Scientist: The target is the UPF0102 protein F6R98_01345 from Gammaproteobacteria, possibly just one domain of it: MKGGAARRDNAHLVSGRQAEDCALTFLEKNGLRLLDRNFLCRGGEIDLIMLDGVQLVFVEVRFRSSSRFGGAAESVDGRKQARIARAASWYMSSRRLDCPARFDVVAVSPGNEELKVDWIPDAFHGGES

Our starting design is an 89-residue minibinder: SAIEDFKKFLSERYSKEEFEKIFQDFLEDLKNYDFDPDDDPSYFLKKFLKKYFGDEYEKAFNLFIKALKEGGKSNPIINFILILSELSQ

Computed backbone of the complex, before any changes:
Amino acid sequence: MKGGAARRDNAHLVSGRQAEDCALTFLEKNGLRLLDRNFLCRGGEIDLIMLDGVQLVFVEVRFRSSSRFGGAAESVDGRKQARIARAASWYMSSRRLDCPARFDVVAVSPGNEELKVDWIPDAFHGGES
Amino acid sequence: SAIEDFKKFLSERYSKEEFEKIFQDFLEDLKNYDFDPDDDPSYFLKKFLKKYFGDEYEKAFNLFIKALKEGGKSNPIINFILILSELSQ
């Protein structure tokens, strides 16, 4: 009688949505407050925009296929970094947010029984060069 | 202190659950507001405060500005966000 059909999302440990939700929950438990998610502008996009005190935190969420350290956090290449920085600049200027900002990476990977999170604060800088 | 006075003014008029809605509304109004080069944040903040505090909006604004000055804060938009976030939690 019944049968469970495994859907692709149900048959795999992490999807992009699952990774983003996991990262958000993790960061909220660490005291950050969500301001926006999936922000999109012409030149780029940002997965999560959060507040840590008066500091804005622009978060790139990455899915890793394994729980090994390294690699995933360091794989935000220069072109991706530039797109995130452009989107962050537009977000702040359009809202007159004249405050400190930083760029974080959250790498999410499969664990034994739950998703594993690796949070890298200040993973890269959004300035020119 | 001025920040305690401001928070008391706000919390006497709205509940924690209501502040979550006010916080989200502030973010939405901020997203949609088109600042002219000559605009300063005061006009936007007064307009927002009038939406929620009616005729008391100038009292609310003056308490907020006093709190910023006493706290040595110069960034009114981000600090207003921070206070709303705190009251909603």

How does it sit on the target?

Colleague: It has no reliable placement. All structures and binding outcomes here come from computer prediction, and none is an experimental measurement.

Scientist: What about F23L/D39A, in the binder's second helix and a following loop?

Colleague: Neither Phe23 nor Asp39 has a known partner, and the mutant ranks lower than the start. It also remains unplaced, so no contact explains the drop.

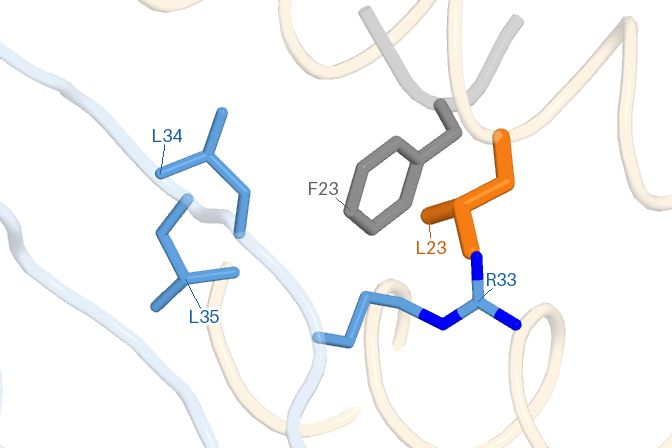
F23L near target Arg33, Leu34 and Leu35, with the old side chain gray, the new one orange and target residues blue. Only one of the repeated predictions is pictured each time, with dashes for its possible hydrogen bonds; the text counts only contacts that most of the models share.

Scientist: And D39E by itself?

Colleague: Starting again from the unplaced design, this is predicted to strengthen binding greatly, and it becomes the parent sequence. A pose emerges, with a backbone hydrogen bond between Glu39 and target Arg96. The longer acid may suit that positively charged neighborhood, though one backbone bond hardly explains so much.

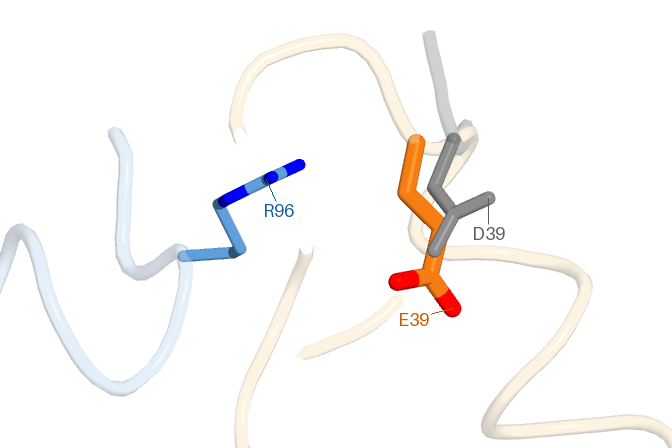
D39E beside target Arg96.

Scientist: What does L82Q do in the fifth helix?

Colleague: Leu82 rests against Gly53 and Val54 in a target loop. The mutant scores far below the parent sequence and loses its defined pose. A long polar side chain probably fits poorly against this nonpolar spot.

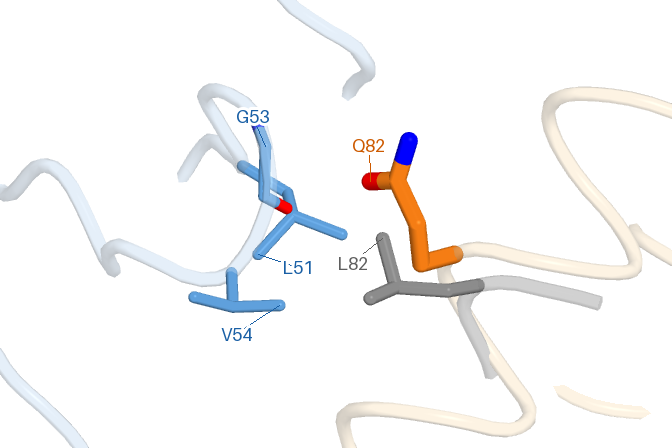
L82Q with target Leu51, Gly53 and Val54.

Scientist: How about E20M/L30H, both in the second helix?

Colleague: Glu20 forms a salt bridge with target Arg33, and Leu30 lies against target Arg95. The pair is predicted to weaken binding sharply, leaving the placement uncertain. Methionine cannot keep the salt bridge, but histidine could also be responsible.

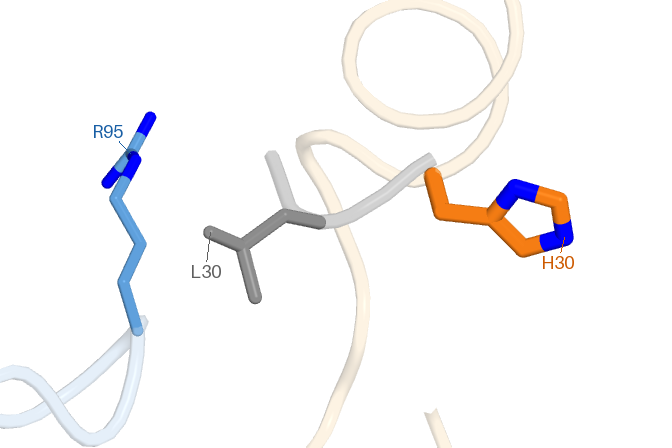
L30H, overlaid on the parent's pose, beside target Arg95.

Scientist: What happens with I77W?

Colleague: Ile77, in the fifth helix, contacts target Leu97. This mutant ranks far lower, with no dependable pose. Tryptophan's double ring may be too bulky there.

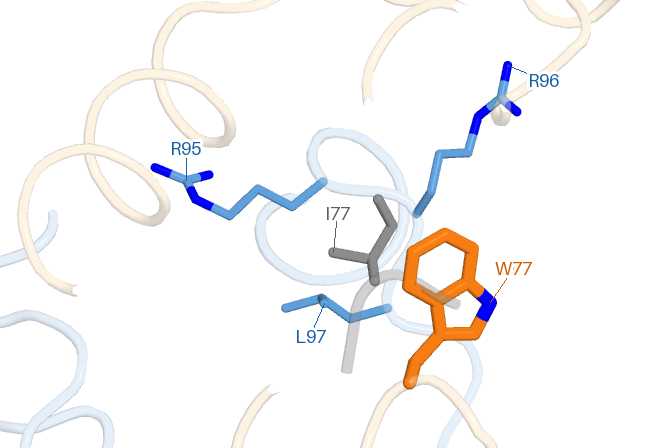
I77W, overlaid on the parent's pose, with target Arg95, Arg96 and Leu97.

Scientist: And K31R/I78E?

Colleague: Lys31 leans on target Arg95, while Ile78 nestles among target Leu51, Leu97 and Cys99. Together the changes score far below the parent sequence, and the binder no longer settles. I suspect the cost of burying a charge in that hydrophobic patch, although neither change appears alone.

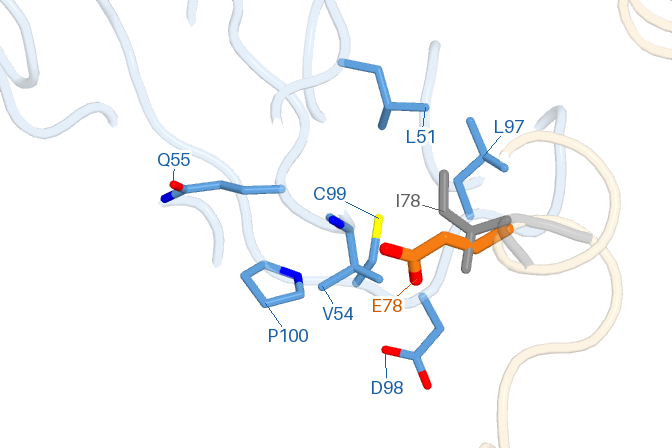
I78E, overlaid on the parent's pose, among target Leu51, Val54, Leu97 and Cys99.

Scientist: What about Q89W at the binder's tail?

Colleague: Gln89 only grazes target Arg33. Predicted binding is essentially unchanged, so the parent sequence stays. Tryptophan does lie against Arg33, but a contact from a presumably mobile chain end may be worth little.

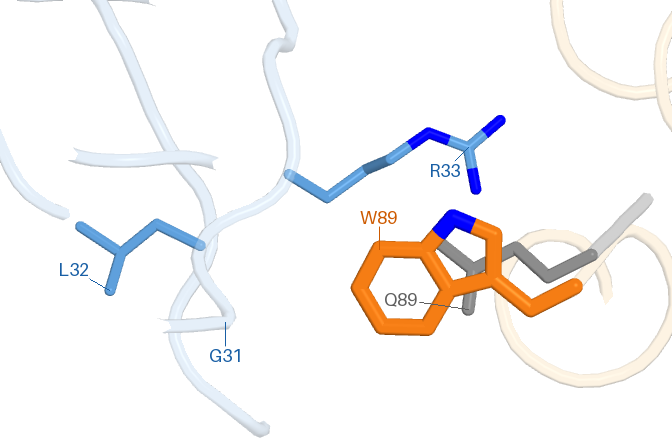
Q89W near target Gly31, Leu32 and Arg33.

Scientist: How does F23Y fare?

Colleague: Phe23 sits against target Arg33, and tyrosine there ranks lower. It keeps that contact and adds a hydrogen bond to the backbone of target Leu34. Perhaps the bond fails to repay the cost of taking a hydroxyl out of water.

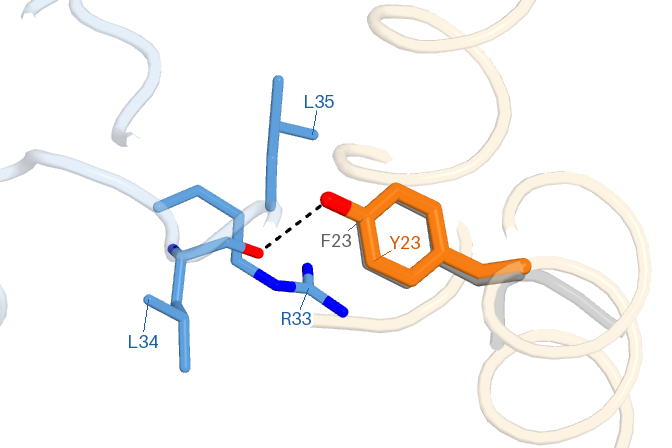
F23Y with target Arg33, Leu34 and Leu35.

Scientist: And K31D/D36Y?

Colleague: Lys31 touches target Arg95, and the binder's loop residue Asp36 has a backbone hydrogen bond with target Arg96. The mutant ranks about level and is not kept. Tyr36 retains the bond. Asp31 gains a salt bridge to Arg95 but approaches the target's own Asp36, so attraction and repulsion may cancel.

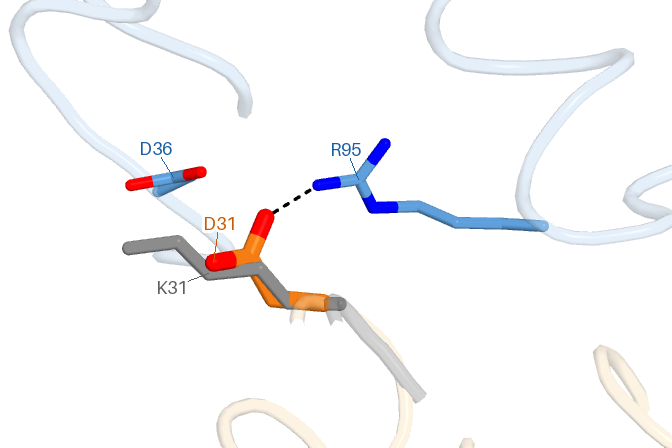
K31D with target Asp36 and Arg95.

Scientist: What does P41K do in the third helix?

Colleague: Pro41 just brushes target Arg96. The change is predicted to weaken binding severely, and the pose becomes unreliable. Lysine may repel the arginine, or proline's rigidity may be needed to shape this stretch.

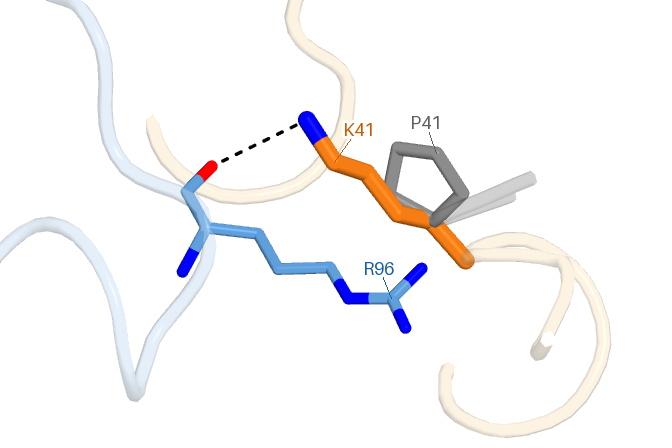
P41K beside target Arg96.

Scientist: What about L82A?

Colleague: That replaces the leucine lying against target Gly53 and Val54. It scores far above the parent sequence and takes its place. Ala82 only skims target Leu51, Gly53 and Val54, but Phe23 now reaches target Leu35, and Ile78 adds target Val54 and Leu56. A small side chain probably lets the binder seat more closely, which glutamine would not allow.

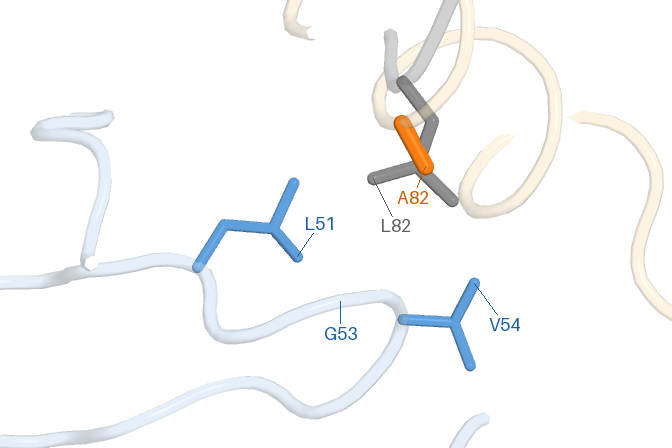
L82A with target Leu51, Gly53 and Val54.

Scientist: And L30N/N79Y on that background?

Colleague: Leu30 contacts target Arg95, and Asn79, in the fifth helix, lightly touches target Val54. The pair is predicted to strengthen binding and is carried forward. Asn30 stays against Arg95 and hydrogen bonds to its backbone, Tyr79 remains peripheral, and Pro41 loses contact with target Arg96. The new bond is a plausible reason, but the two changes cannot be separated.

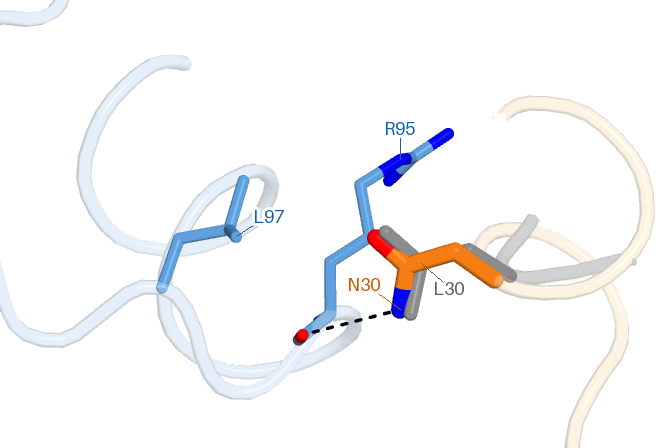
L30N with target Arg95 and Leu97.

Scientist: How about N75S, in the loop before the fifth helix?

Colleague: Asn75 hydrogen bonds to the backbone of target Arg96 and rests on target Asp98. The ranking hardly moves, so asparagine stays. Serine still touches Asp98 and bonds to that residue's backbone instead, apparently an even trade.

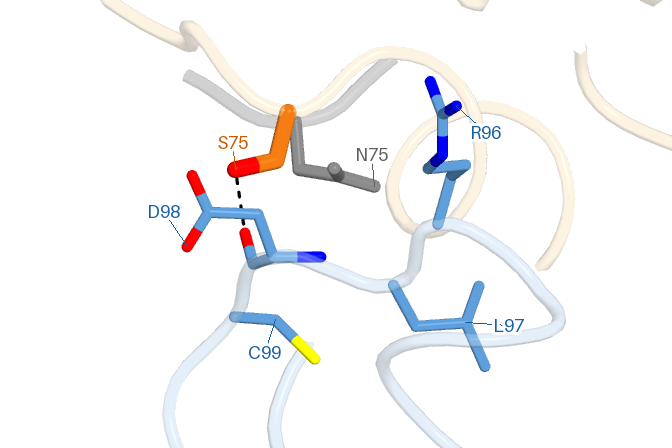
N75S with target Arg96, Leu97, Asp98 and Cys99.

Scientist: What comes of F23Y/L27V?

Colleague: Phe23 now covers target Arg33 and Leu35, and Leu27 also meets Leu35. This mutant ranks far lower. Tyr23 keeps Arg33 and again bonds to the backbone of target Leu34, but leaves Leu35. Val27 still touches Leu35, and binder Ile81 presses closer to target Leu35 and Leu51. Poorer coverage of Leu35 by the second helix may be the cost. Tyrosine is unfavorable alone in an earlier background, but valine's share is unclear.

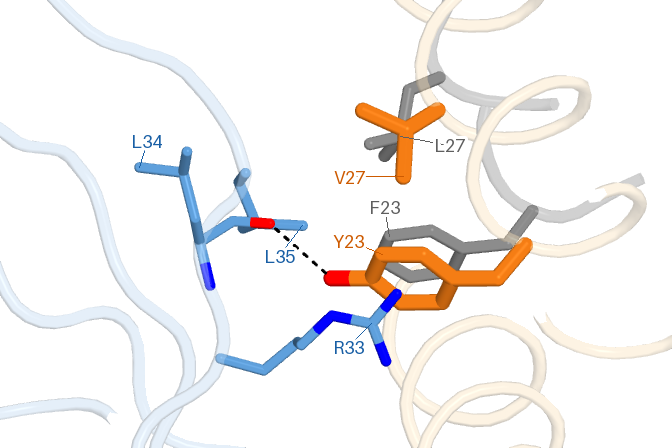
F23Y/L27V with target Arg33, Leu34 and Leu35.

Scientist: And S74K/I81L?

Colleague: Loop residue Ser74 has no lasting target contact, and Ile81 grazes target Leu35, Leu51 and Leu97. The mutant scores about even, and the parent sequence stands. Lys74 finds no steady partner, Leu81 only skims Leu51, and Pro41 regains target Arg96. Both changed positions seem marginal to the interface.

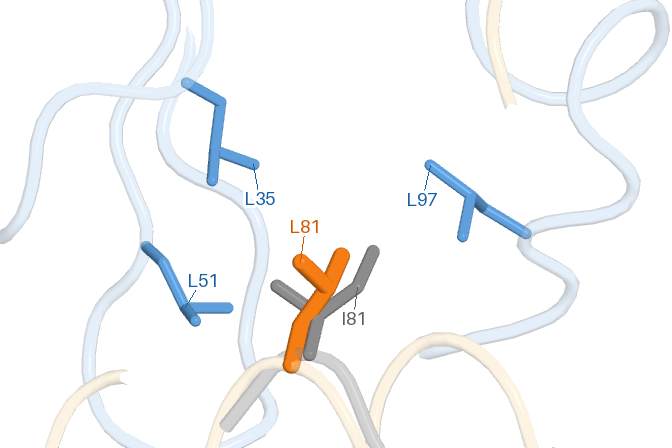
I81L with target Leu35, Leu51 and Leu97.

Scientist: What about I77M/I78Y?

Colleague: Ile77 meets target Leu97, while Ile78 sits among target Leu51, Val54, Leu56, Leu97 and Cys99. Predicted binding weakens drastically, and no clear pose survives. Tyrosine may overfill the space that isoleucine fits, though methionine could contribute.

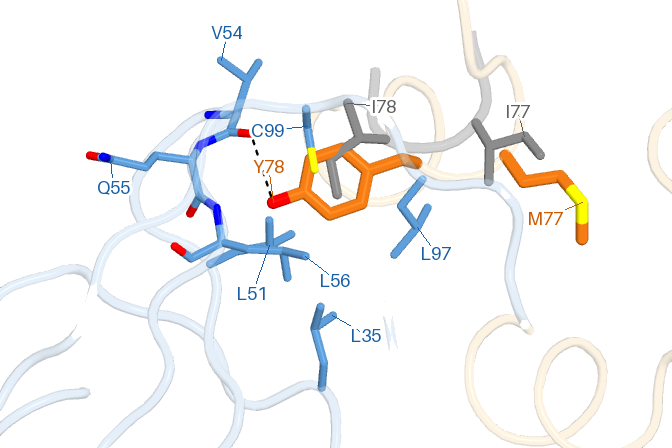
I77M/I78Y with target Leu51, Val54, Leu56, Leu97 and Cys99.

Scientist: And I77L?

Colleague: It replaces that same isoleucine beside target Leu97. The mutant ranks much like the parent sequence and is not adopted. Leucine makes light contact with target Arg95, Arg96 and Leu97. Unlike tryptophan, an aliphatic side chain of equal size seems to fit.

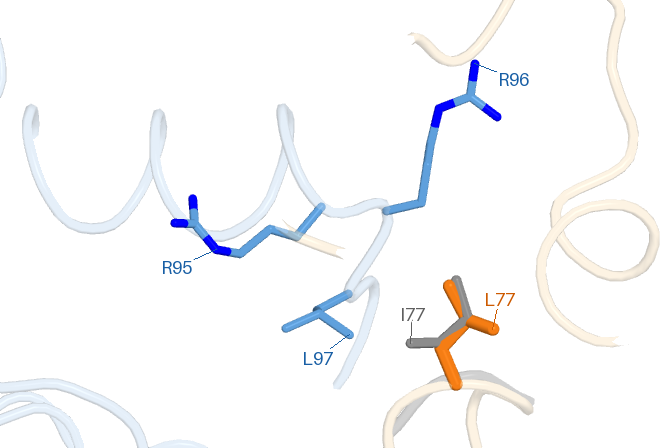
I77L with target Arg95, Arg96 and Leu97.

Scientist: Which design comes out best overall?

Colleague: The one carrying L30N/D39E/N79Y/L82A, which ranks far higher than the start and has a confidently predicted interface: SAIEDFKKFLSERYSKEEFEKIFQDFLEDNKNYDFDPDEDPSYFLKKFLKKYFGDEYEKAFNLFIKALKEGGKSNPIIYFIAILSELSQ

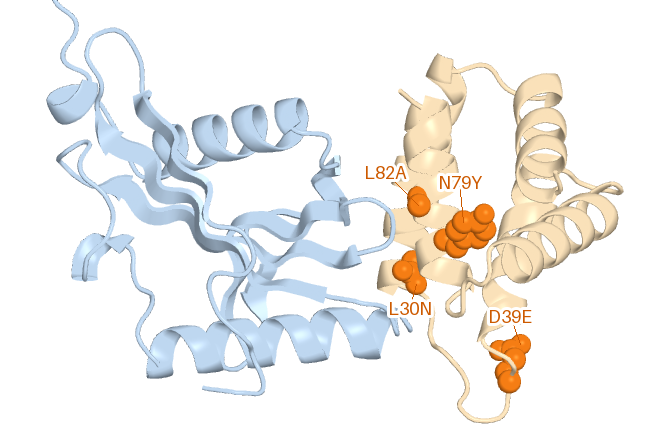
The final complex, with the target pale blue, the binder pale orange and side chains that differ from the start as orange spheres.

Scientist: So what does this target want from a binder?

Colleague: The predictions favor a hydrophobic center built from medium aliphatic side chains. Binder Ile78 fills the patch of target Leu51, Val54, Leu56, Leu97 and Cys99, with isoleucine or leucine at 77 beside Leu97 and a small alanine at 82. Binder Phe23 and Leu27 cover target Leu35.

Around that center, target Arg33 takes a salt bridge from Glu20, a hydrogen bond from Ser88 and contact from Phe23. Target Arg95 is met by Asn30, Lys31 and Phe35, the last also touching Arg96. Asparagine at 30 and asparagine or serine at 75 bond to the target's backbone. Glutamate is favored over aspartate at 39, although it is not among the final design's main contacts.

The predictions disfavor tryptophan at 77, glutamine at 82, lysine at 41 and tyrosine at 23. Judging from paired changes, charge or bulk at 78 and loss of the acid at 20 also look risky. An added hydrogen bond or salt bridge does not by itself ensure stronger predicted binding.